Student: The target is an NTF2 fold immunity protein from Microbulbifer, with this sequence: MTTTIALLLLVSAPSFASECNRELAKEVGIKAIKSKFPNEHKEHKPFAVAADKQFWFVVPAVVGKYSRGGGAPEAVIEKKSCRVVRVSLAK

The starting binder is a nanobody: QVQLQESGGGLVQAGGSLRLSCAASGSTLDFPVMGWYRQAPGKQRELVAAIIDGDITIYANSVKGRFTISRDNAANTVYLQMNSLKPEDTAVYYCNVKQLRRGARFYDYWGQGTQVTVSS

The two are predicted to dock like this:
Amino acid sequence: MTTTIALLLLVSAPSFASECNRELAKEVGIKAIKSKFPNEHKEHKPFAVAADKQFWFVVPAVVGKYSRGGGAPEAVIEKKSCRVVRVSLAK
Amino acid sequence: QVQLQESGGGLVQAGGSLRLSCAASGSTLDFPVMGWYRQAPGKQRELVAAIIDGDITIYANSVKGRFTISRDNAANTVYLQMNSLKPEDTAVYYCNVKQLRRGARFYDYWGQGTQVTVSS
């Protein structure tokens, strides 16, 4: 039940616990992409958010802008915990 | 599958206006990104405008202040209002939508393209 702590450390708000909404998932996902793939983060911004029942997905919004690295970065965030469960490059 | 129907292209004199439309249809209609790209002969396809997460808009620098993207979420239709057209805007304009598909895969769907020709 207390599995979102790493994200909450970046939000120094005392007033309430963050829920894993679209905006938080986008912020978490972009941060994870920047950390793991800083070049692809820089080359593929801005990002958009999609969802299914269990996950948020953070992906580049713009098609085919740059192809210097190993592909387009993606992040997958579990809705239940707000944990980043995958950060990868898609071709 | 997603089907895209584009309309609104044509021939116009410099300084004129056109409005492009692209209606999306299919079995799944959740599109985190809808947008317009263009490709002139001998050039790479380039972004013109996109609407992201339903309301965030981005534009190529060459069209800012002249073009406006908008979206009708109920009709799953994206529009591009093109004002103060210049000969350098001559290109085939393509509608693009981004969709999440099974297996956590993201696909881009493209319209057939509509020709815009701006004469001087």

With each chain numbered sequentially, not by an antibody scheme, where is the site?

Tutor: Every structure and binding verdict here comes from computation, not experiment. The site is a largely hydrophobic patch of target strands (A48, A50, F57, V59) and loops (P46, A61, V62, V63). The nanobody covers it with all three CDR loops and some framework, and its D53 forms a salt bridge with K26 on a target helix. Each mutant is built on the best design so far, the template.

Student: What about P32F/V33K/F106L?

Tutor: In CDR1, P32 grazes target A48 to A50 and V33 rests on target A61; F106 in CDR3 covers target A50, F57 and V59. The mutant comes out far behind in the prediction, with no reliable placement. Added bulk or a buried charge may be responsible, but the replacements cannot be separated.

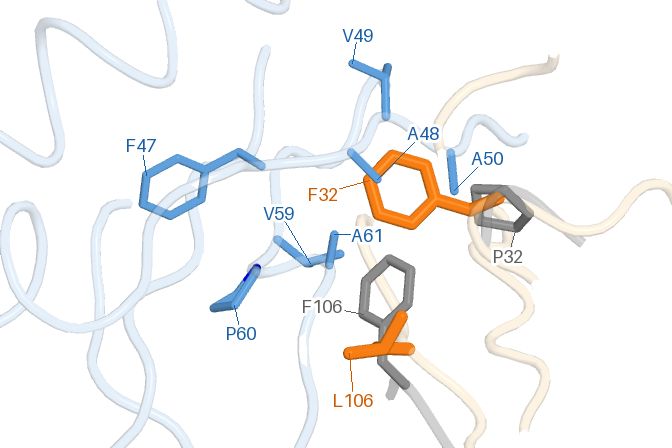
F106L and P32F near target A48, V49 and V59, with old side chains gray, new ones orange and target residues blue. The close-ups each come from a single predicted structure, whose polar contacts are dashed; some don't hold up in repeat predictions, and the text doesn't count them.

Student: And I58V/L100F/D108Y?

Tutor: I58 in CDR2 touches target P46; in CDR3, L100 meets target A50 and F57, and D108 target V63. This one lands far behind, and its docking is uncertain. The larger aromatic rings might crowd the interface.

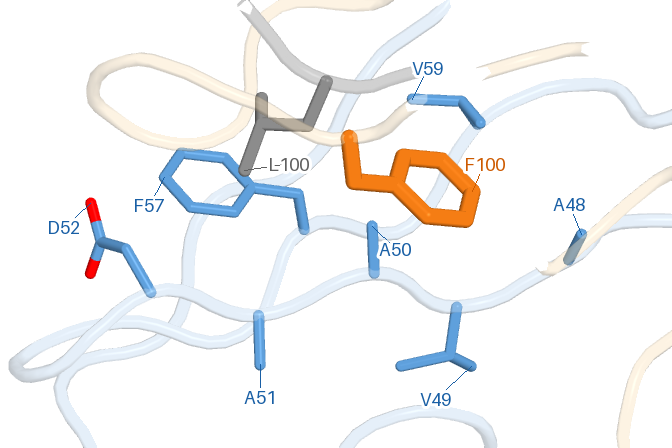
L100F near target A50, F57 and V59.

Student: What does R105G do alone?

Tutor: R105, in CDR3, has no lasting target contact. The prediction puts the mutant behind. Glycine only skims target F57, V59 and E74, while binder A104 and F106 both lose target F57. A more flexible backbone probably positions these neighbours less well.

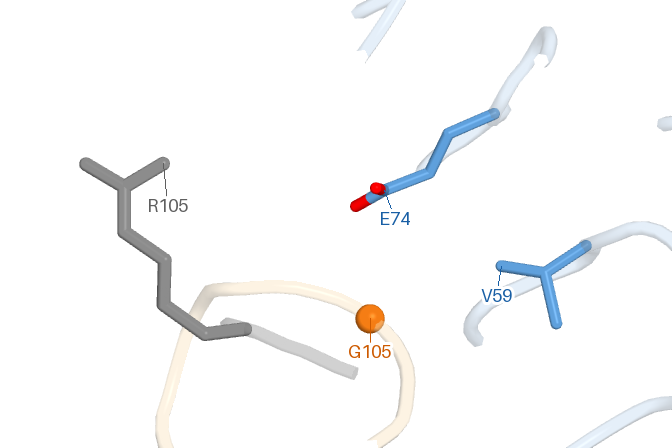
R105G beside target V59 and E74.

Student: And L100G?

Tutor: This removes the leucine lying against target A50 and F57, and comes out behind. Glycine hardly reaches target A50. Binder P32 gains packing against target V49, apparently too little to replace the lost side chain.

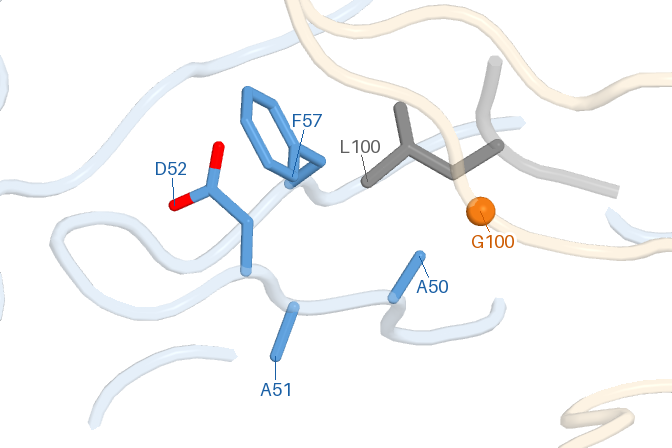
L100G beside target A50 and F57.

Student: How does D53R/I56V/F106L fare?

Tutor: D53, in CDR2, pairs with target K26, touches A48 and hydrogen bonds to the V49 backbone. Binder I56 brushes the same lysine, and F106 covers the target strands. The mutant falls far behind, without a dependable pose. Arginine facing lysine would turn attraction into repulsion, a plausible but unisolated cause.

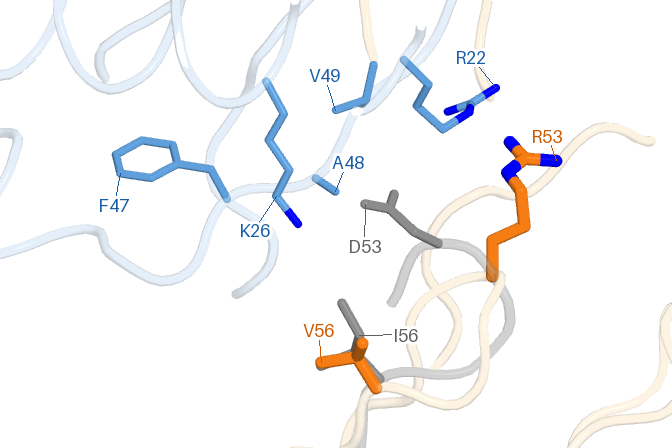
D53R and I56V near target R22, K26 and V49.

Student: What about D30S/L100E/F106L?

Tutor: D30 in CDR1 has no regular partner, while L100 and F106 share target A50 and F57. In the prediction, this comes out behind. S30 stays free, and E100 bridges to target R22 and touches A50 and A51. L106 keeps target A50 and V59, but neither CDR3 replacement holds target F57, and binder D108 leaves target V63. Lost packing may outweigh the new salt bridge.

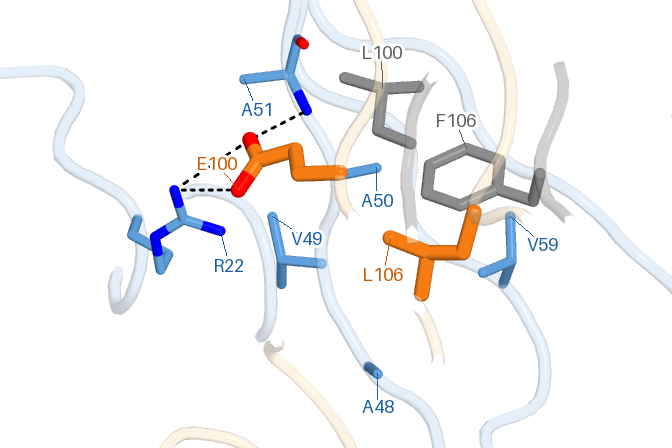
F106L and L100E with target R22, A50 and V59.

Student: And D30Y?

Tutor: Replacing that unengaged aspartate leaves the mutant behind the template. Tyrosine reaches target A51, but binder V33 and K98 lose target A61, D108 loses target V63, and R105 nears the like-charged target R86. The new contact seems to come at the expense of the wider fit.

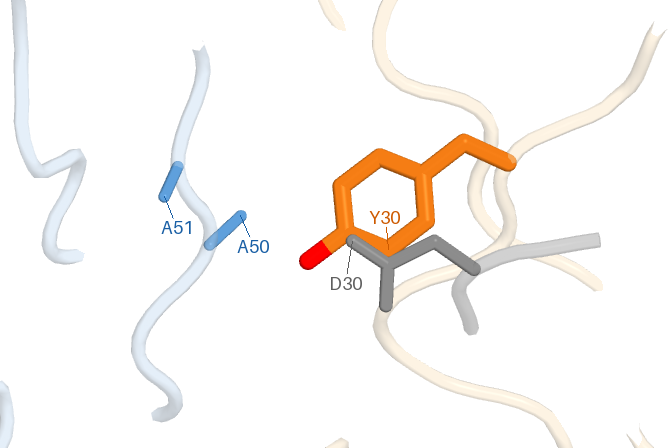
D30Y beside target A50 and A51.

Student: What happens with D53E?

Tutor: The aspartate holds target K26, A48 and the V49 backbone. Glutamate comes out behind. It loses those interactions and merely grazes target R22, V49 and A50, while binder R105 again approaches target R86. The charge is unchanged, so side-chain length probably matters here.

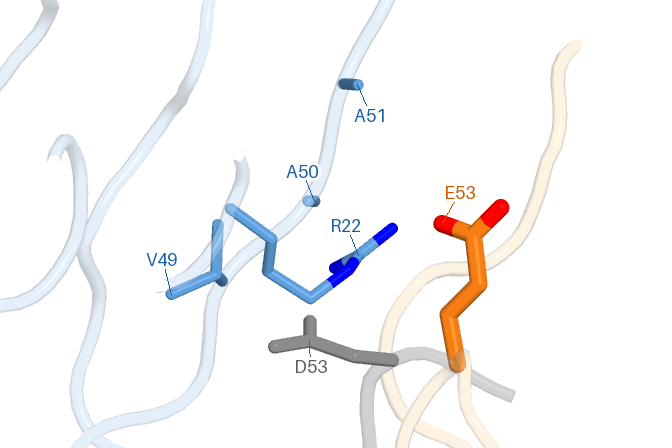
D53E with target R22, V49 and A50.

Student: And V33I/G54D/K98G?

Tutor: V33 and CDR3's K98 both lean on target A61; G54 in CDR2 makes no consistent contact. The prediction places this far behind and finds no convincing arrangement. Disturbed packing around target A61 is one possible reason.

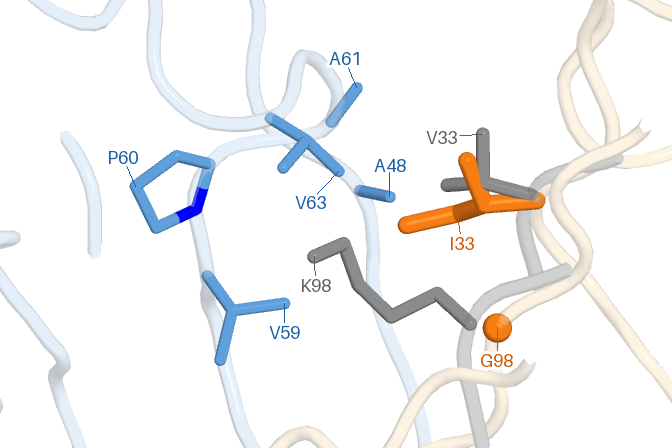
V33I and K98G near target A61 and V63.

Student: What does F106W do?

Tutor: The phenylalanine sits on target A50, F57 and V59. This mutant comes out ahead in the prediction and becomes the template. Tryptophan lies against target A48, V59, A61 and V62 and hydrogen bonds to the backbone of P60 and A61. The pose shifts: binder D30 pairs with target R22, and P32 settles on target V49. In the framework, Y37 trades target V63 for a hydrogen bond to the G64 backbone, and L47 loses target V62. The broader ring, with an NH that phenylalanine lacks, may favor this new seating.

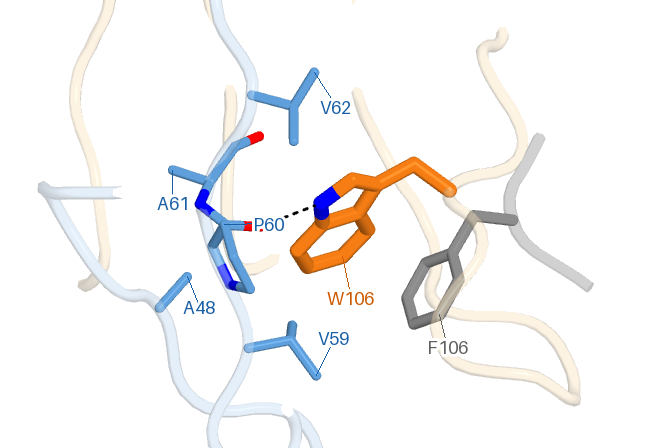
F106W with target V59, P60, A61 and V62.

Student: On that template, what about P32I?

Tutor: P32 now rests on target V49 and A50. Isoleucine comes out far behind, with no trustworthy pose to inspect. Proline's compact, rigid ring may shape CDR1 to fit that strand.

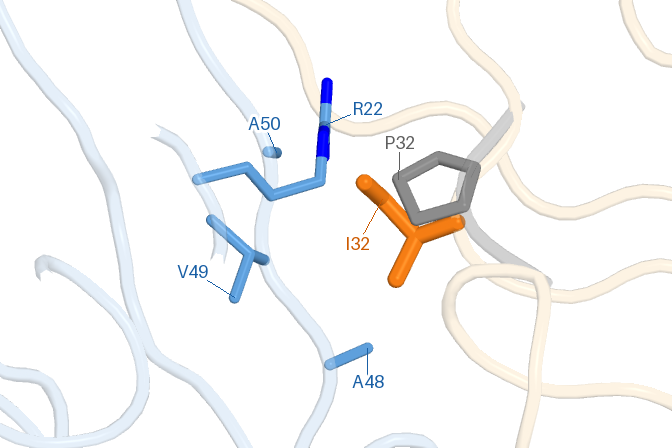
P32I near target V49 and A50.

Student: And I52V?

Tutor: I52 in CDR2 touches target P46, A48 and A61. The prediction is about level, so the template stays. Valine keeps target A48 and A61, suggesting that the reach to P46 is dispensable.

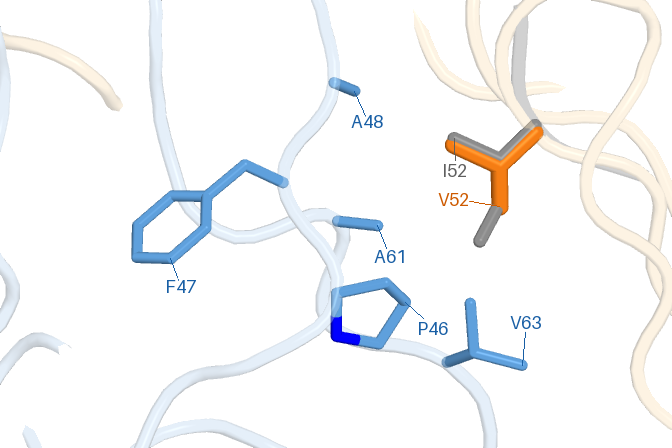
I52V with target P46, A48 and A61.

Student: How about L100R?

Tutor: Here L100 contacts target A50, F57 and V59. The mutant roughly ties and is not kept. Arginine retains target A50 and F57 and adds a salt bridge to E74, which binder A104 stops touching. Its long stem can pack much as leucine does, and the gains and losses may cancel.

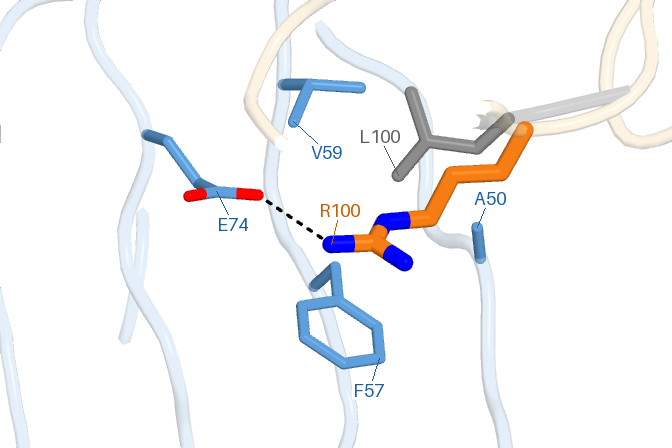
L100R with target A50, F57 and E74.

Student: What does I52V/G54D/L100R give?

Tutor: I52 and L100 pack as just described, and G54 has no steady partner. Together the replacements come out ahead in the prediction, and all enter the template. V52 and R100 repeat their single-mutant contacts. D54 stays unengaged, but neighbouring binder D55 gains a salt bridge to target K26; Y37 loses packing with target G64, and A104 with target E74. Since the other two were neutral alone, G54D may help by repositioning CDR2, though it could need their company.

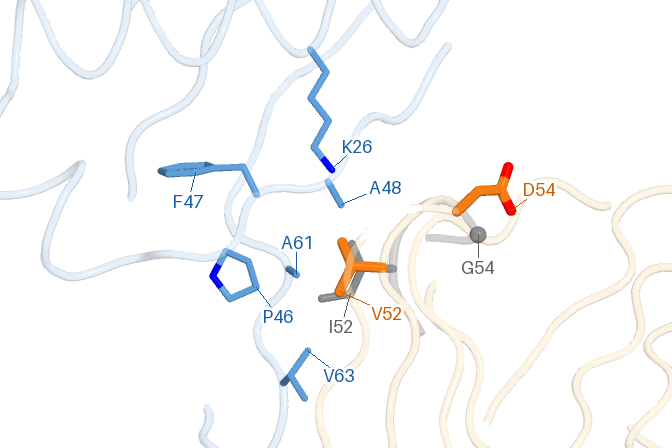
I52V and G54D near target K26, A48 and A61.

Student: And V33I/D53G/I56P?

Tutor: V33 meets target A61, D53 holds target K26, A48 and V49, and I56 now touches target P46. The result is far behind, with no settled binding mode. Losing the aspartate is a likely cause, but proline could distort CDR2 and isoleucine could crowd target A61.

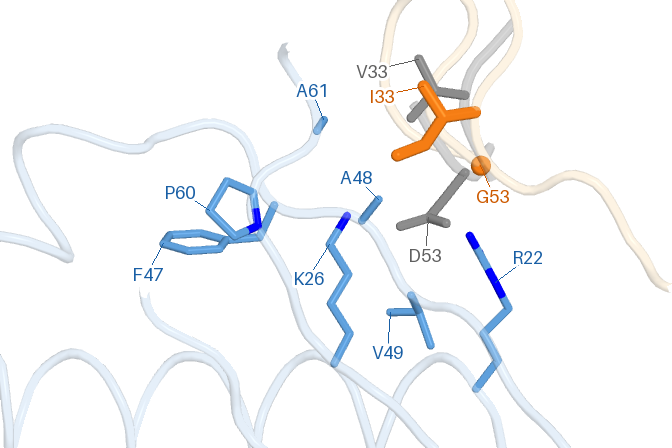
D53G and V33I near target K26, V49 and A61.

Student: What about T28S/R105L/W106L?

Tutor: Neither T28 in CDR1 nor R105 steadily touches the target. W106 contacts target A48, V59, A61, V62 and the P60 backbone. The prediction puts this mutant ahead, making it the template. S28 and L105 remain unengaged, and L106 keeps only target V59 and A61, so the contacts do not explain the gain. Leucine at 106 is evidently acceptable in this setting, although earlier combinations containing it fell behind.

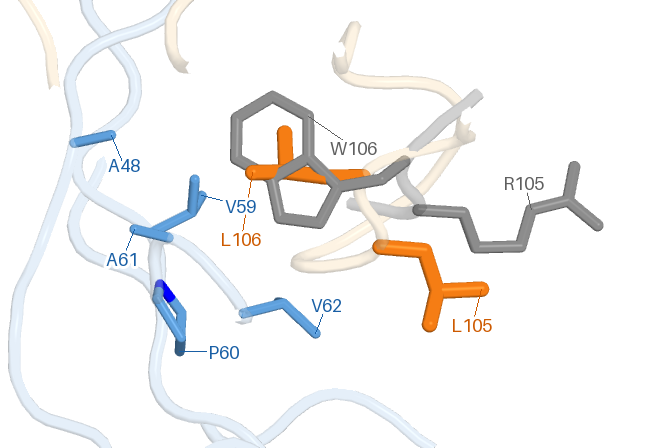
W106L and R105L near target V59 and A61.

Student: Which design is best overall?

Tutor: That last template, which comes out far ahead of the start in the prediction and has a confidently modelled interface. It carries T28S/I52V/G54D/L100R/R105L/F106L, and reads: QVQLQESGGGLVQAGGSLRLSCAASGSSLDFPVMGWYRQAPGKQRELVAAIVDDDITIYANSVKGRFTISRDNAANTVYLQMNSLKPEDTAVYYCNVKQRRRGALLYDYWGQGTQVTVSS

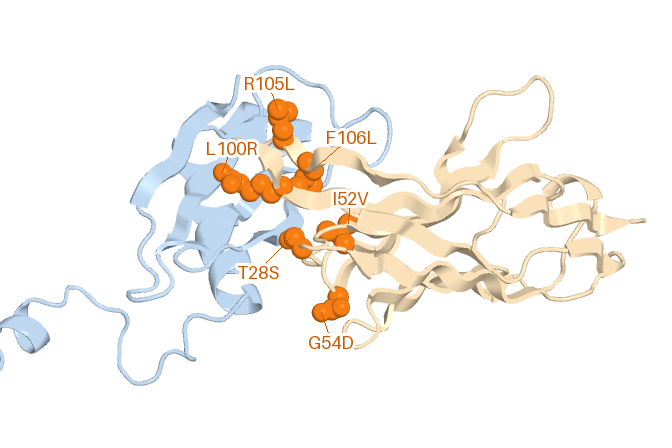
The whole final complex, with the target pale blue, the binder pale orange and side chains that differ from the start as orange spheres.

Student: So what does this target want from a binder?

Tutor: The predictions favor a closely fitted hydrophobic centre bordered by matching charges. Compact binder side chains cover the middle: P32 on target V49 and A50, V33 on target A61, and V52 on target A48 and A61. Binder L47, A50 and I58 gather around target V63, and K98 holds the target's V62 backbone. Position 106 suits a hydrophobic residue over target V59 and A61, either tryptophan or, in the final setting, leucine.

Around that centre, binder D30 pairs with target R22, and D53 and D55 with target K26. Position 100 favors a side chain that packs against target A50 and F57, either leucine or arginine, which also reaches target E74.

The predictions disfavor lengthening binder D53 even to glutamate, swapping P32 for isoleucine, tyrosine at 30, and glycine at 100 or 105. Every mutant that changes binder V33 also falls far behind, though always alongside other replacements, so that warning is less certain.